# Mutational analysis of a minibinder against Cro protein

The target was Cro protein, with the sequence: MCMVQTVTPTTSQTSAHTIRWIPEAVQNLLHNNDILTRTELAKALGVARSTVYRTFDEDWSGEPSMTMLATMAGHFRVPLNRIVTEPGSAVARRRTVRLAG

The starting minibinder had the sequence: SVPTTAYVVSLLRDAIRWLNRLLRRAKQSHSEDARRRQRNYRSYIREGRKLLKMYKKLLKKLRKAFAANGGGGGAAAAAALNN

Modelled complex:
């Protein structure tokens, strides 16, 4: 098995081309709203658990749909660009605490 | 509600503006990486515009219903309610 195709900072290289959740920003946002689990988030948003589980991994990473971006932003009243990365931007990874803060 | 829907409309407009800036920046490069980013941004822009149209239509409906039930344009209805 050639791990190069999956291991070369693997998901990072693929993720460099797509908009993705900022896990720390999402986690901080949810924590500030007393949401700790994906199940709790689904309840808070009024969406199916499977939708949230498909959107977010356990560490709050993942690739958002535009619909989920709008749902999150509308519910929590945050700008969309504060909870997702700009692909290839080092600034977007500086400290989500600062952006969430 | 009208305020929440108006906020989402504003958010979608800002998000689409931001995505268009990303797309324009990606177009300045001819790398494979830049082309993949362009496709991703275009997909989000397309979906964002679709959602924006939907929420604008919803907002118009909500404002019309609010006005009919004594909102800003329903001063006469409010007076009738007092009777």
């Amino acid at each position: 098995m050639c791990m190069v195709q999956t291991v070369t900072p693997t998901t990072s290289q693929t993720s460099a081309h797509t908009i993705r959740w900022i896990p720390e920003a999402v986690q901080n946002l949810l924590h500030n709203n007393d949401i700790l689990t994906r199940t709790e988030l689904a309840k808070a948003l009024g969406v199916a658990r499977s939708t949230v589980y498909r959107t977010f991994d356990e560490d709050w990473s993942g690739e958002p749909s535009m619909t989920m971006l709008a749902t999150m932003a509308g519910h929590f009243r945050v700008p969309l660009n504060r909870i997702v990365t700009e692909p290839g931007s080092a600034v977007a990874r500086r400290r989500t605490v600062r952006l969430a803060g | 509600s009208v305020p929440t829907t108006a906020y989402v409309v504003s958010l979608l407009r800002d998000a689409i503006r931001w995505l268009n800036r990303l797309l324009r920046r990606a177009k300045q490069s001819h790398s494979e990486d830049a082309r993949r980013r362009q496709r991703n941004y275009r997909s989000y822009i397309r979906e964002g515009r679709k959602l924006l149209k939907m929420y604008k239509k919803l907002l118009k409906k909500l404002r019309k219903a609010f006005a009919a039930n004594g909102g800003g344009g329903g001063a006469a209805a409010a007076a009738a309610l007092n009777n």

All structures and binding effects described here were computed rather than measured.

## 1. Y41W and L51P

With Y41W and L51P, the binder was predicted to hold the target far less firmly. Both positions lay in its second helix, where Y41 had rested against target I19 and P87, and L51 against target M66. The variant could not be placed reliably on the target. Proline lacks the backbone NH that a helix needs and may have disrupted the fold, but its effect was not separated from that of the tryptophan. The starting design was retained.

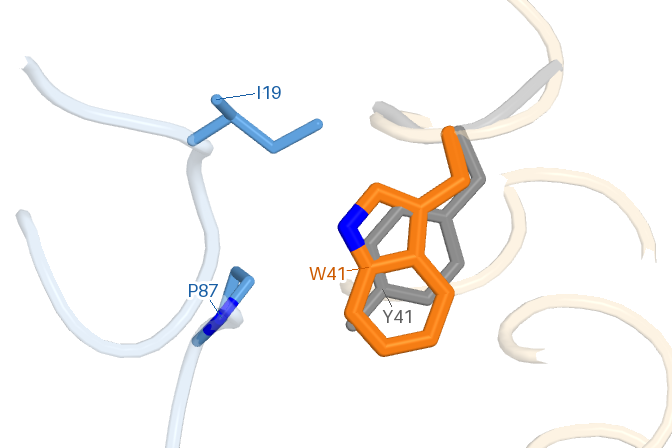
Y41W beside target I19 and P87, with the variant laid onto the earlier pose (old side chain gray, new side chain orange, target residues blue). Each close-up shows one of several predicted models, with close polar atoms joined by dashes; the text counts only contacts that most of the models share.

## 2. N40H and Y44N

N40H and Y44N, applied to the starting design, yielded a tighter predicted binder. In the second helix, N40 had touched target T18 and hydrogen-bonded to the backbone of target I19, whereas H40 bonded to target E63. Binder Y44 had spread across target I19, P64, S65, M66 and L69, while the smaller N44 only grazed target E63 and M66.

Elsewhere, binder T4 gained contact with target G74 and R77, and binder V8 with target A70, while binder D33 and R36 left target H17. Removing the large ring may have let the first helix settle closer, although neither mutation was tested alone. Both were carried forward.

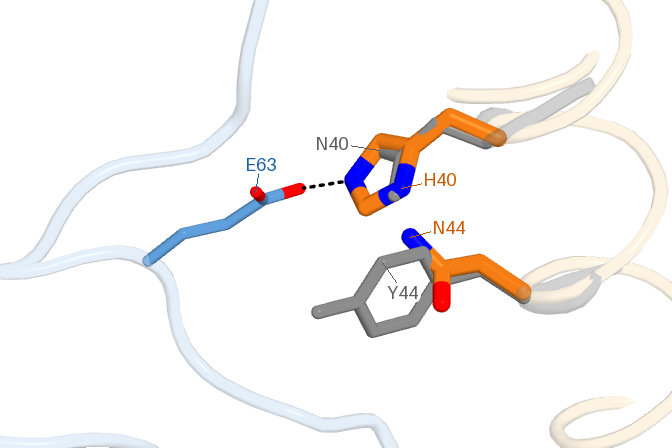
Y44N and N40H near target E63, with the old binder laid onto the new pose.

## 3. D14I and A15H

The mutations modelled next were D14I and A15H, and they appeared to impair binding. In the first helix, D14 had brushed target L80, and I14 made no lasting contact. Binder A15 had touched target M66; H15 also reached target I19 and L69, but binder L19 lost its contact with target M66. A bulky, polar ring may have suited this hydrophobic surface poorly. Neither mutation was kept.

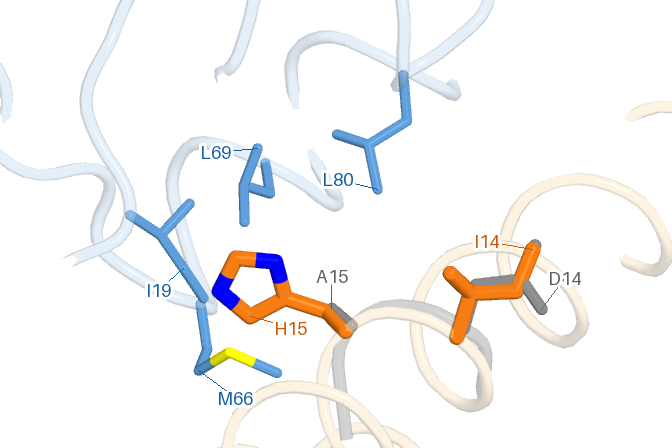
A15H and D14I with target I19, M66, L69 and L80.

## 4. T4D and E47R

For T4D and E47R, the prediction was, in short, worse binding. In the first helix, D4 replaced the threonine's hydrogen bond to target R77 with a salt bridge but lost contact with target G74. In the second, E47 had lain against target M66 and hydrogen-bonded to target T67, whereas R47 found no stable partner. The new charge pair apparently did not repay these losses, and the variant was set aside.

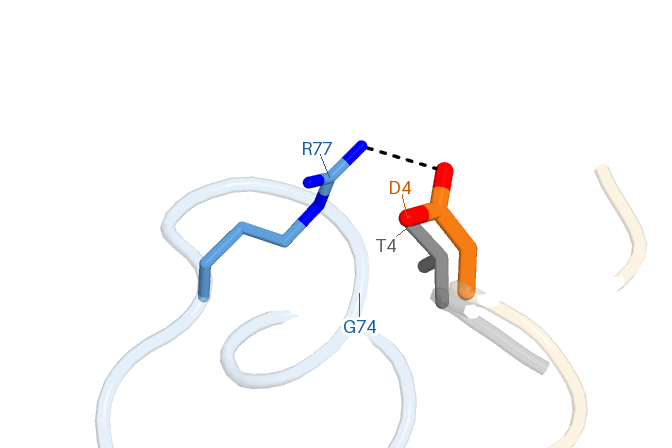
T4D beside target G74 and R77.

## 5. Y7W and L51R

Scoring Y7W and L51R suggested essentially unchanged predicted binding. In the first helix, W7 preserved the tyrosine's contacts with target R77 and V78, including the hydrogen bond to the V78 backbone, and exchanged target A73 for P79. Binder R51 gave up the leucine's contact with target M66 but hydrogen-bonded to target T67. These exchanges may have balanced out, and the best design so far stayed as it was.

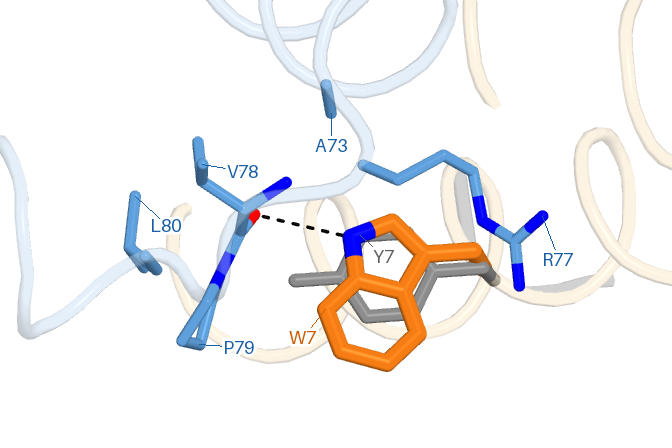
Y7W with target A73, R77, V78, P79 and L80.

## 6. N44I

With N44I alone, the binder was predicted to hold the target much less firmly. Binder N44 had only skimmed target E63 and M66; isoleucine pressed against M66, and the pose shifted. Binder L22 and R25 gained contact with target E86, and binder R36 with target H17, but binder T4 and V8 came away from target G74, R77 and A70. The branched hydrophobic side chain may have levered the start of the first helix off the target, as the original tyrosine perhaps had. N44 was retained.

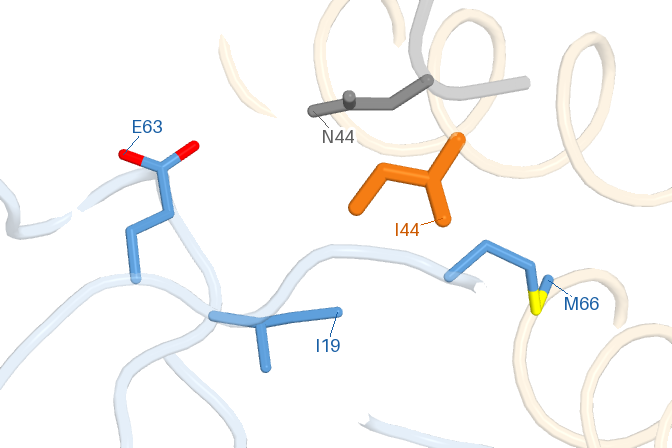
N44I near target I19, E63 and M66.

## 7. P3S and T4A

P3S and T4A, applied to the best design so far, gave a binder computed to be tighter. At the start of the first helix, S3 approached target R77 as lightly as proline had. Binder A4 still met target G74 and R77 without the threonine's hydrogen bond, and binder S1 now bonded to that arginine. Alanine's preference for helices or serine's freer backbone may have helped seat the terminus. Both mutations were carried forward.

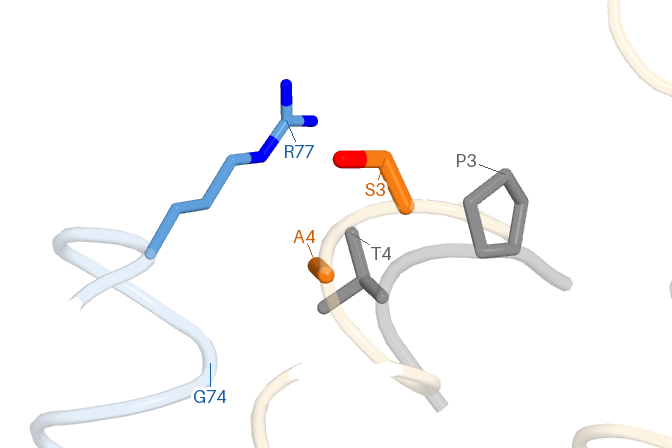
T4A and P3S beside target G74 and R77.

## 8. S1D and W18L

This variant introduced S1D and W18L, which appeared to weaken modelled binding. In the binder's terminal loop, D1 turned the serine's hydrogen bond with target R77 into a salt bridge. In the first helix, W18 had covered target I19, L80, V84, T85, E86 and P87, of which leucine reached only I19 and E86. Binder L22 also lost target H17. Loss of the broad indole surface was the likelier cause, though it was not isolated. The pair was discarded.

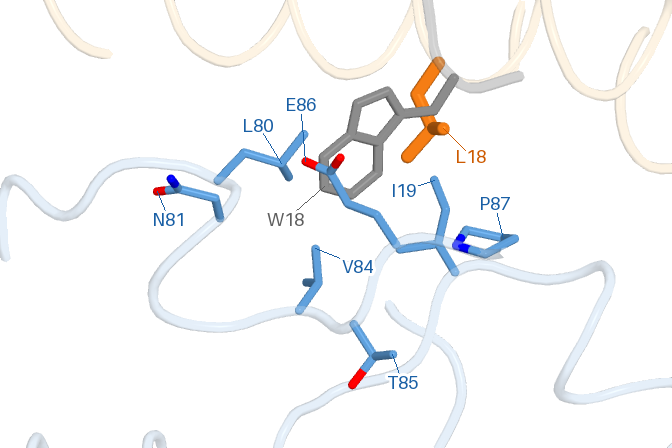
W18L with target I19, L80, N81, V84, T85, E86 and P87.

## 9. V8L and R37H

In brief, V8L and R37H were expected to make binding far worse. In the first helix, V8 had fitted against target A70 and A73, and in the second, R37 had lain along target H17. No dependable pose emerged, so contacts could not explain the result. Leucine may have been too long for a close approach to the target's alanines, or histidine a poor substitute for the flexible arginine. Neither was adopted.

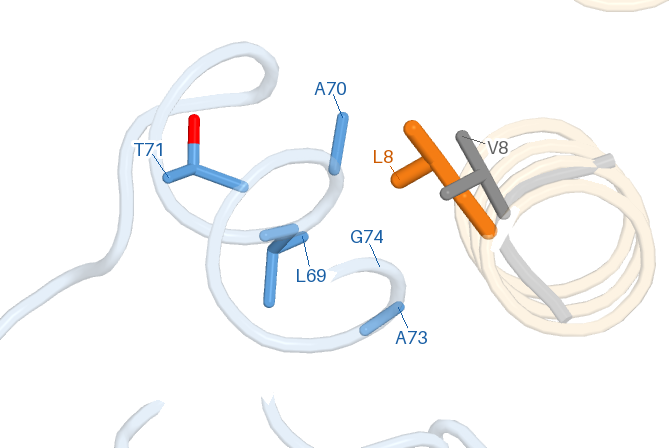
V8L near target L69, A70, T71, A73 and G74, with the variant laid onto the earlier pose.

## 10. L11F

Evaluating L11F suggested better predicted binding. In the first helix, phenylalanine kept the leucine's contacts with target L69, A73 and L80 and extended to target P79. Binder Y7 gained a hydrogen bond to the backbone of target R77, binder A15 moved from target M66 to L80, and binder L22 met target E86. Binder S1 lost its bond to target R77, and binder L12 eased away from target A70. The aromatic ring probably filled this hydrophobic patch more completely, and the mutation was carried forward.

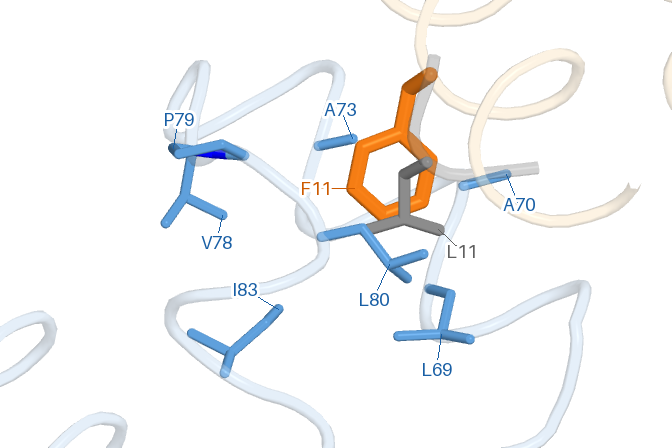
L11F among target L69, A70, A73, V78, P79, L80 and I83.

## 11. L12F and L51F

With L12F and L51F, the binder's predicted hold on the target was far weaker. L12, in the first helix, had made only glancing contact with target M66 and A70, while L51, in the second, had rested on that same methionine. The variant had no well-defined binding pose. The larger rings may have crowded the interface or the binder's own core, but this remained conjecture. Both leucines were retained.

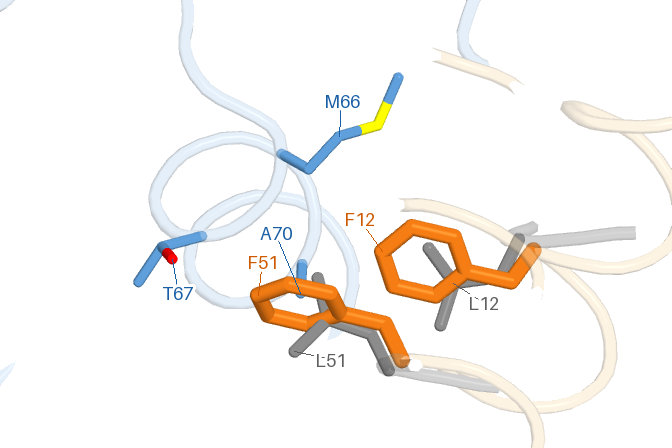
L12F and L51F near target M66, T67 and A70.

## 12. Y7V and G48L

Y7V and G48L, introduced together, yielded a much looser predicted binder. Binder Y7 had lain over target A73, R77 and V78 and hydrogen-bonded to the backbones of the latter two. G48, in the second helix, had scarcely reached target M66. The complex could not be modelled with confidence. Valine offered neither a ring nor a hydroxyl, and leucine added bulk where there had been none, so either could have been responsible. The variant was dropped.

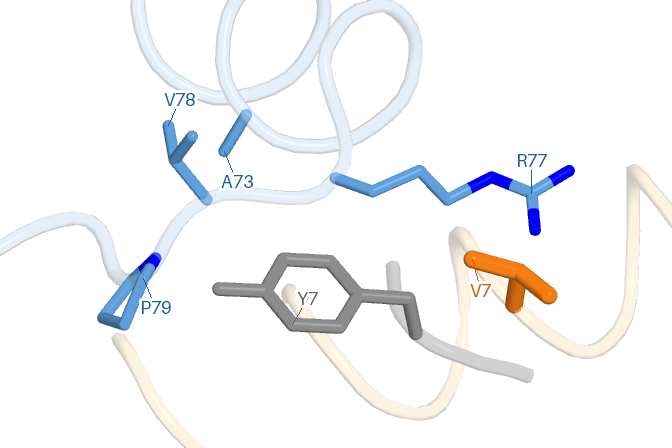
Y7V with target A73, R77, V78 and P79.

## 13. D33N and H40N

When D33N and H40N were modelled, they appeared to leave binding largely unaffected. In the second helix, N33 hydrogen-bonded to the backbone of target A16, a residue that the aspartate had only brushed. Binder N40 touched less of the target than histidine had, but kept the hydrogen bond to the backbone of target I19 and also bonded to target E63. This tolerated reversal hinted that Y44N had mattered more than N40H in variant 2. Neither new mutation was kept.

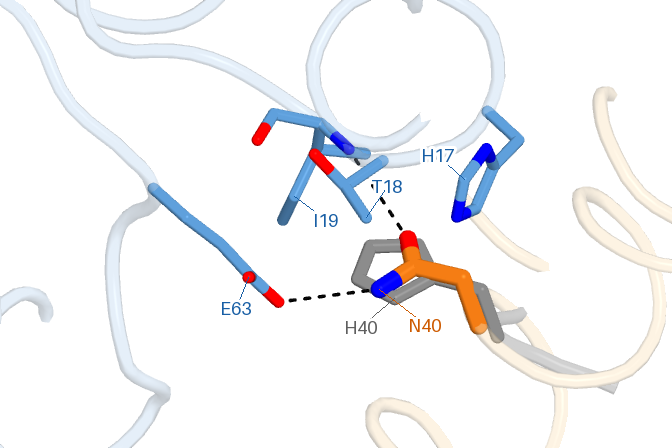
H40N beside target H17, T18, I19 and E63.

## 14. A4T and S31A

For A4T and S31A, the computed verdict was likely no change. Binder A4 by now sat only lightly against target G74 and R77; threonine met the glycine more fully and restored the hydrogen bond to the arginine. Binder position 31, in a loop, made no sustained target contact with either side chain. Alanine and threonine thus seemed interchangeable at position 4, which argued against crediting T4A alone for variant 7. The best design so far was unchanged.

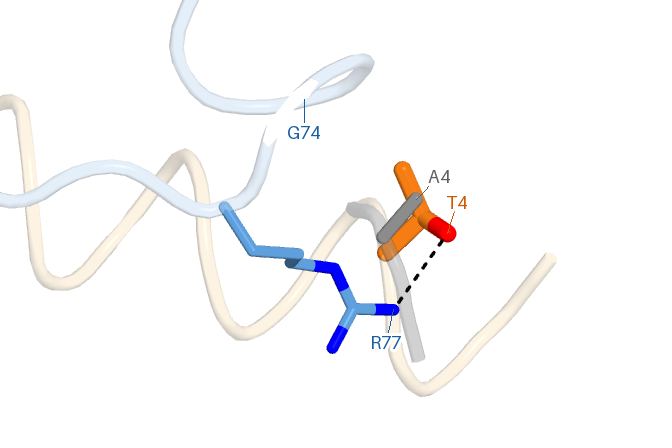
A4T beside target G74 and R77.

## 15. L12V

Scoring L12V pointed to about the same predicted binding. Binder L12 had grazed target M66 and A70, and the shorter valine kept only a faint contact with A70. Binder R36 gained a hydrogen bond to target H17, while binder L19 lost target M66. Position 12 seemed to contribute little direct contact, and the mutation was not carried forward.

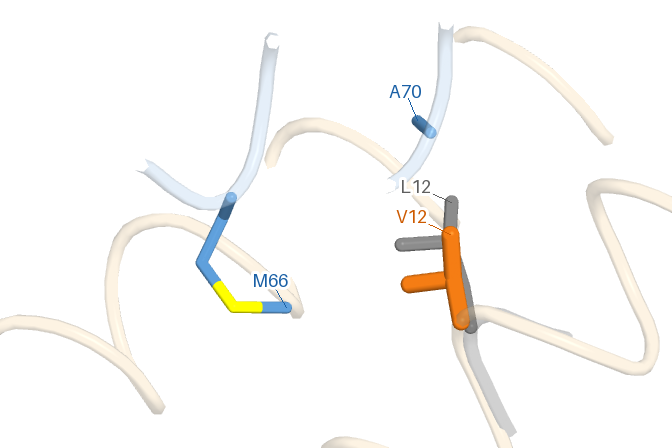
L12V near target M66 and A70.

## 16. S1K and E47D

With S1K and E47D, the binder was predicted to hold the target about as firmly as before. At the binder's terminus, lysine lost the serine's marginal contact with target R77. In the second helix, D47 lay against target M66 as glutamate had. The pair preserved the charge at position 47 and apparently gave up little at position 1. Neither mutation was retained.

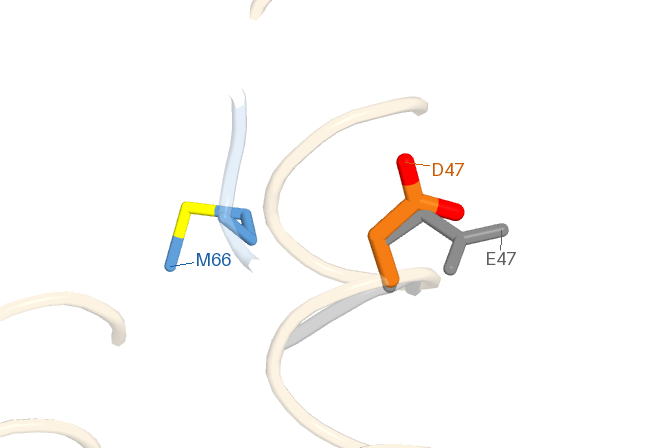
E47D beside target M66.

## The final design and the preferences of the target

The best design overall was variant 10, which carried P3S, T4A, L11F, N40H and Y44N. It was predicted to bind far better than the starting design, and its interface was modelled with confidence.

Its sequence was: SVSATAYVVSFLRDAIRWLNRLLRRAKQSHSEDARRRQRHYRSNIREGRKLLKMYKKLLKKLRKAFAANGGGGGAAAAAALNN

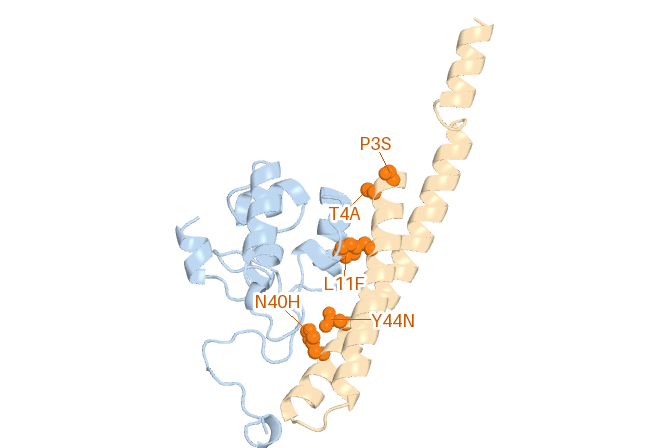
The whole final complex, with the target in pale blue, the binder in pale orange and the side chains that differ from the start as orange spheres.

The predictions favored a row of aromatic side chains on the binder's first helix. The clearest evidence was for F11, which lay against target L69, A73, P79 and L80. Paired mutations also supported a broad ring at binder position 18, spanning target I19, L80 and V84 to E86, and a hydrogen-bonding aromatic residue at position 7, where tyrosine or tryptophan reached the backbone of target V78. Around these rings, the favored binder residues were compact: alanine or threonine at 4, valine at 8 and alanine at 15. Farther along, binder L22 and R25 met target E86, the arginine through a salt bridge.

On the second helix, the predictions favored a small polar asparagine at 44, strongly so over isoleucine, and accepted histidine or asparagine at 40 to bond with the backbone of target I19. Near target M66 and T67, they tolerated either acidic residue at binder position 47 and leucine or arginine at 51.

They argued against proline within the second helix, against shrinking the rings at binder positions 7 and 18, and against added bulk at 8, 12, 15 and 48 or a ring at 51, although each of these warnings rested on paired mutations. Neither variant that added a salt bridge to target R77 improved predicted binding. Overall, the predictions favored aromatic coverage of the hydrophobic surface around target L80, with neighboring side chains small enough to let the first helix lie close.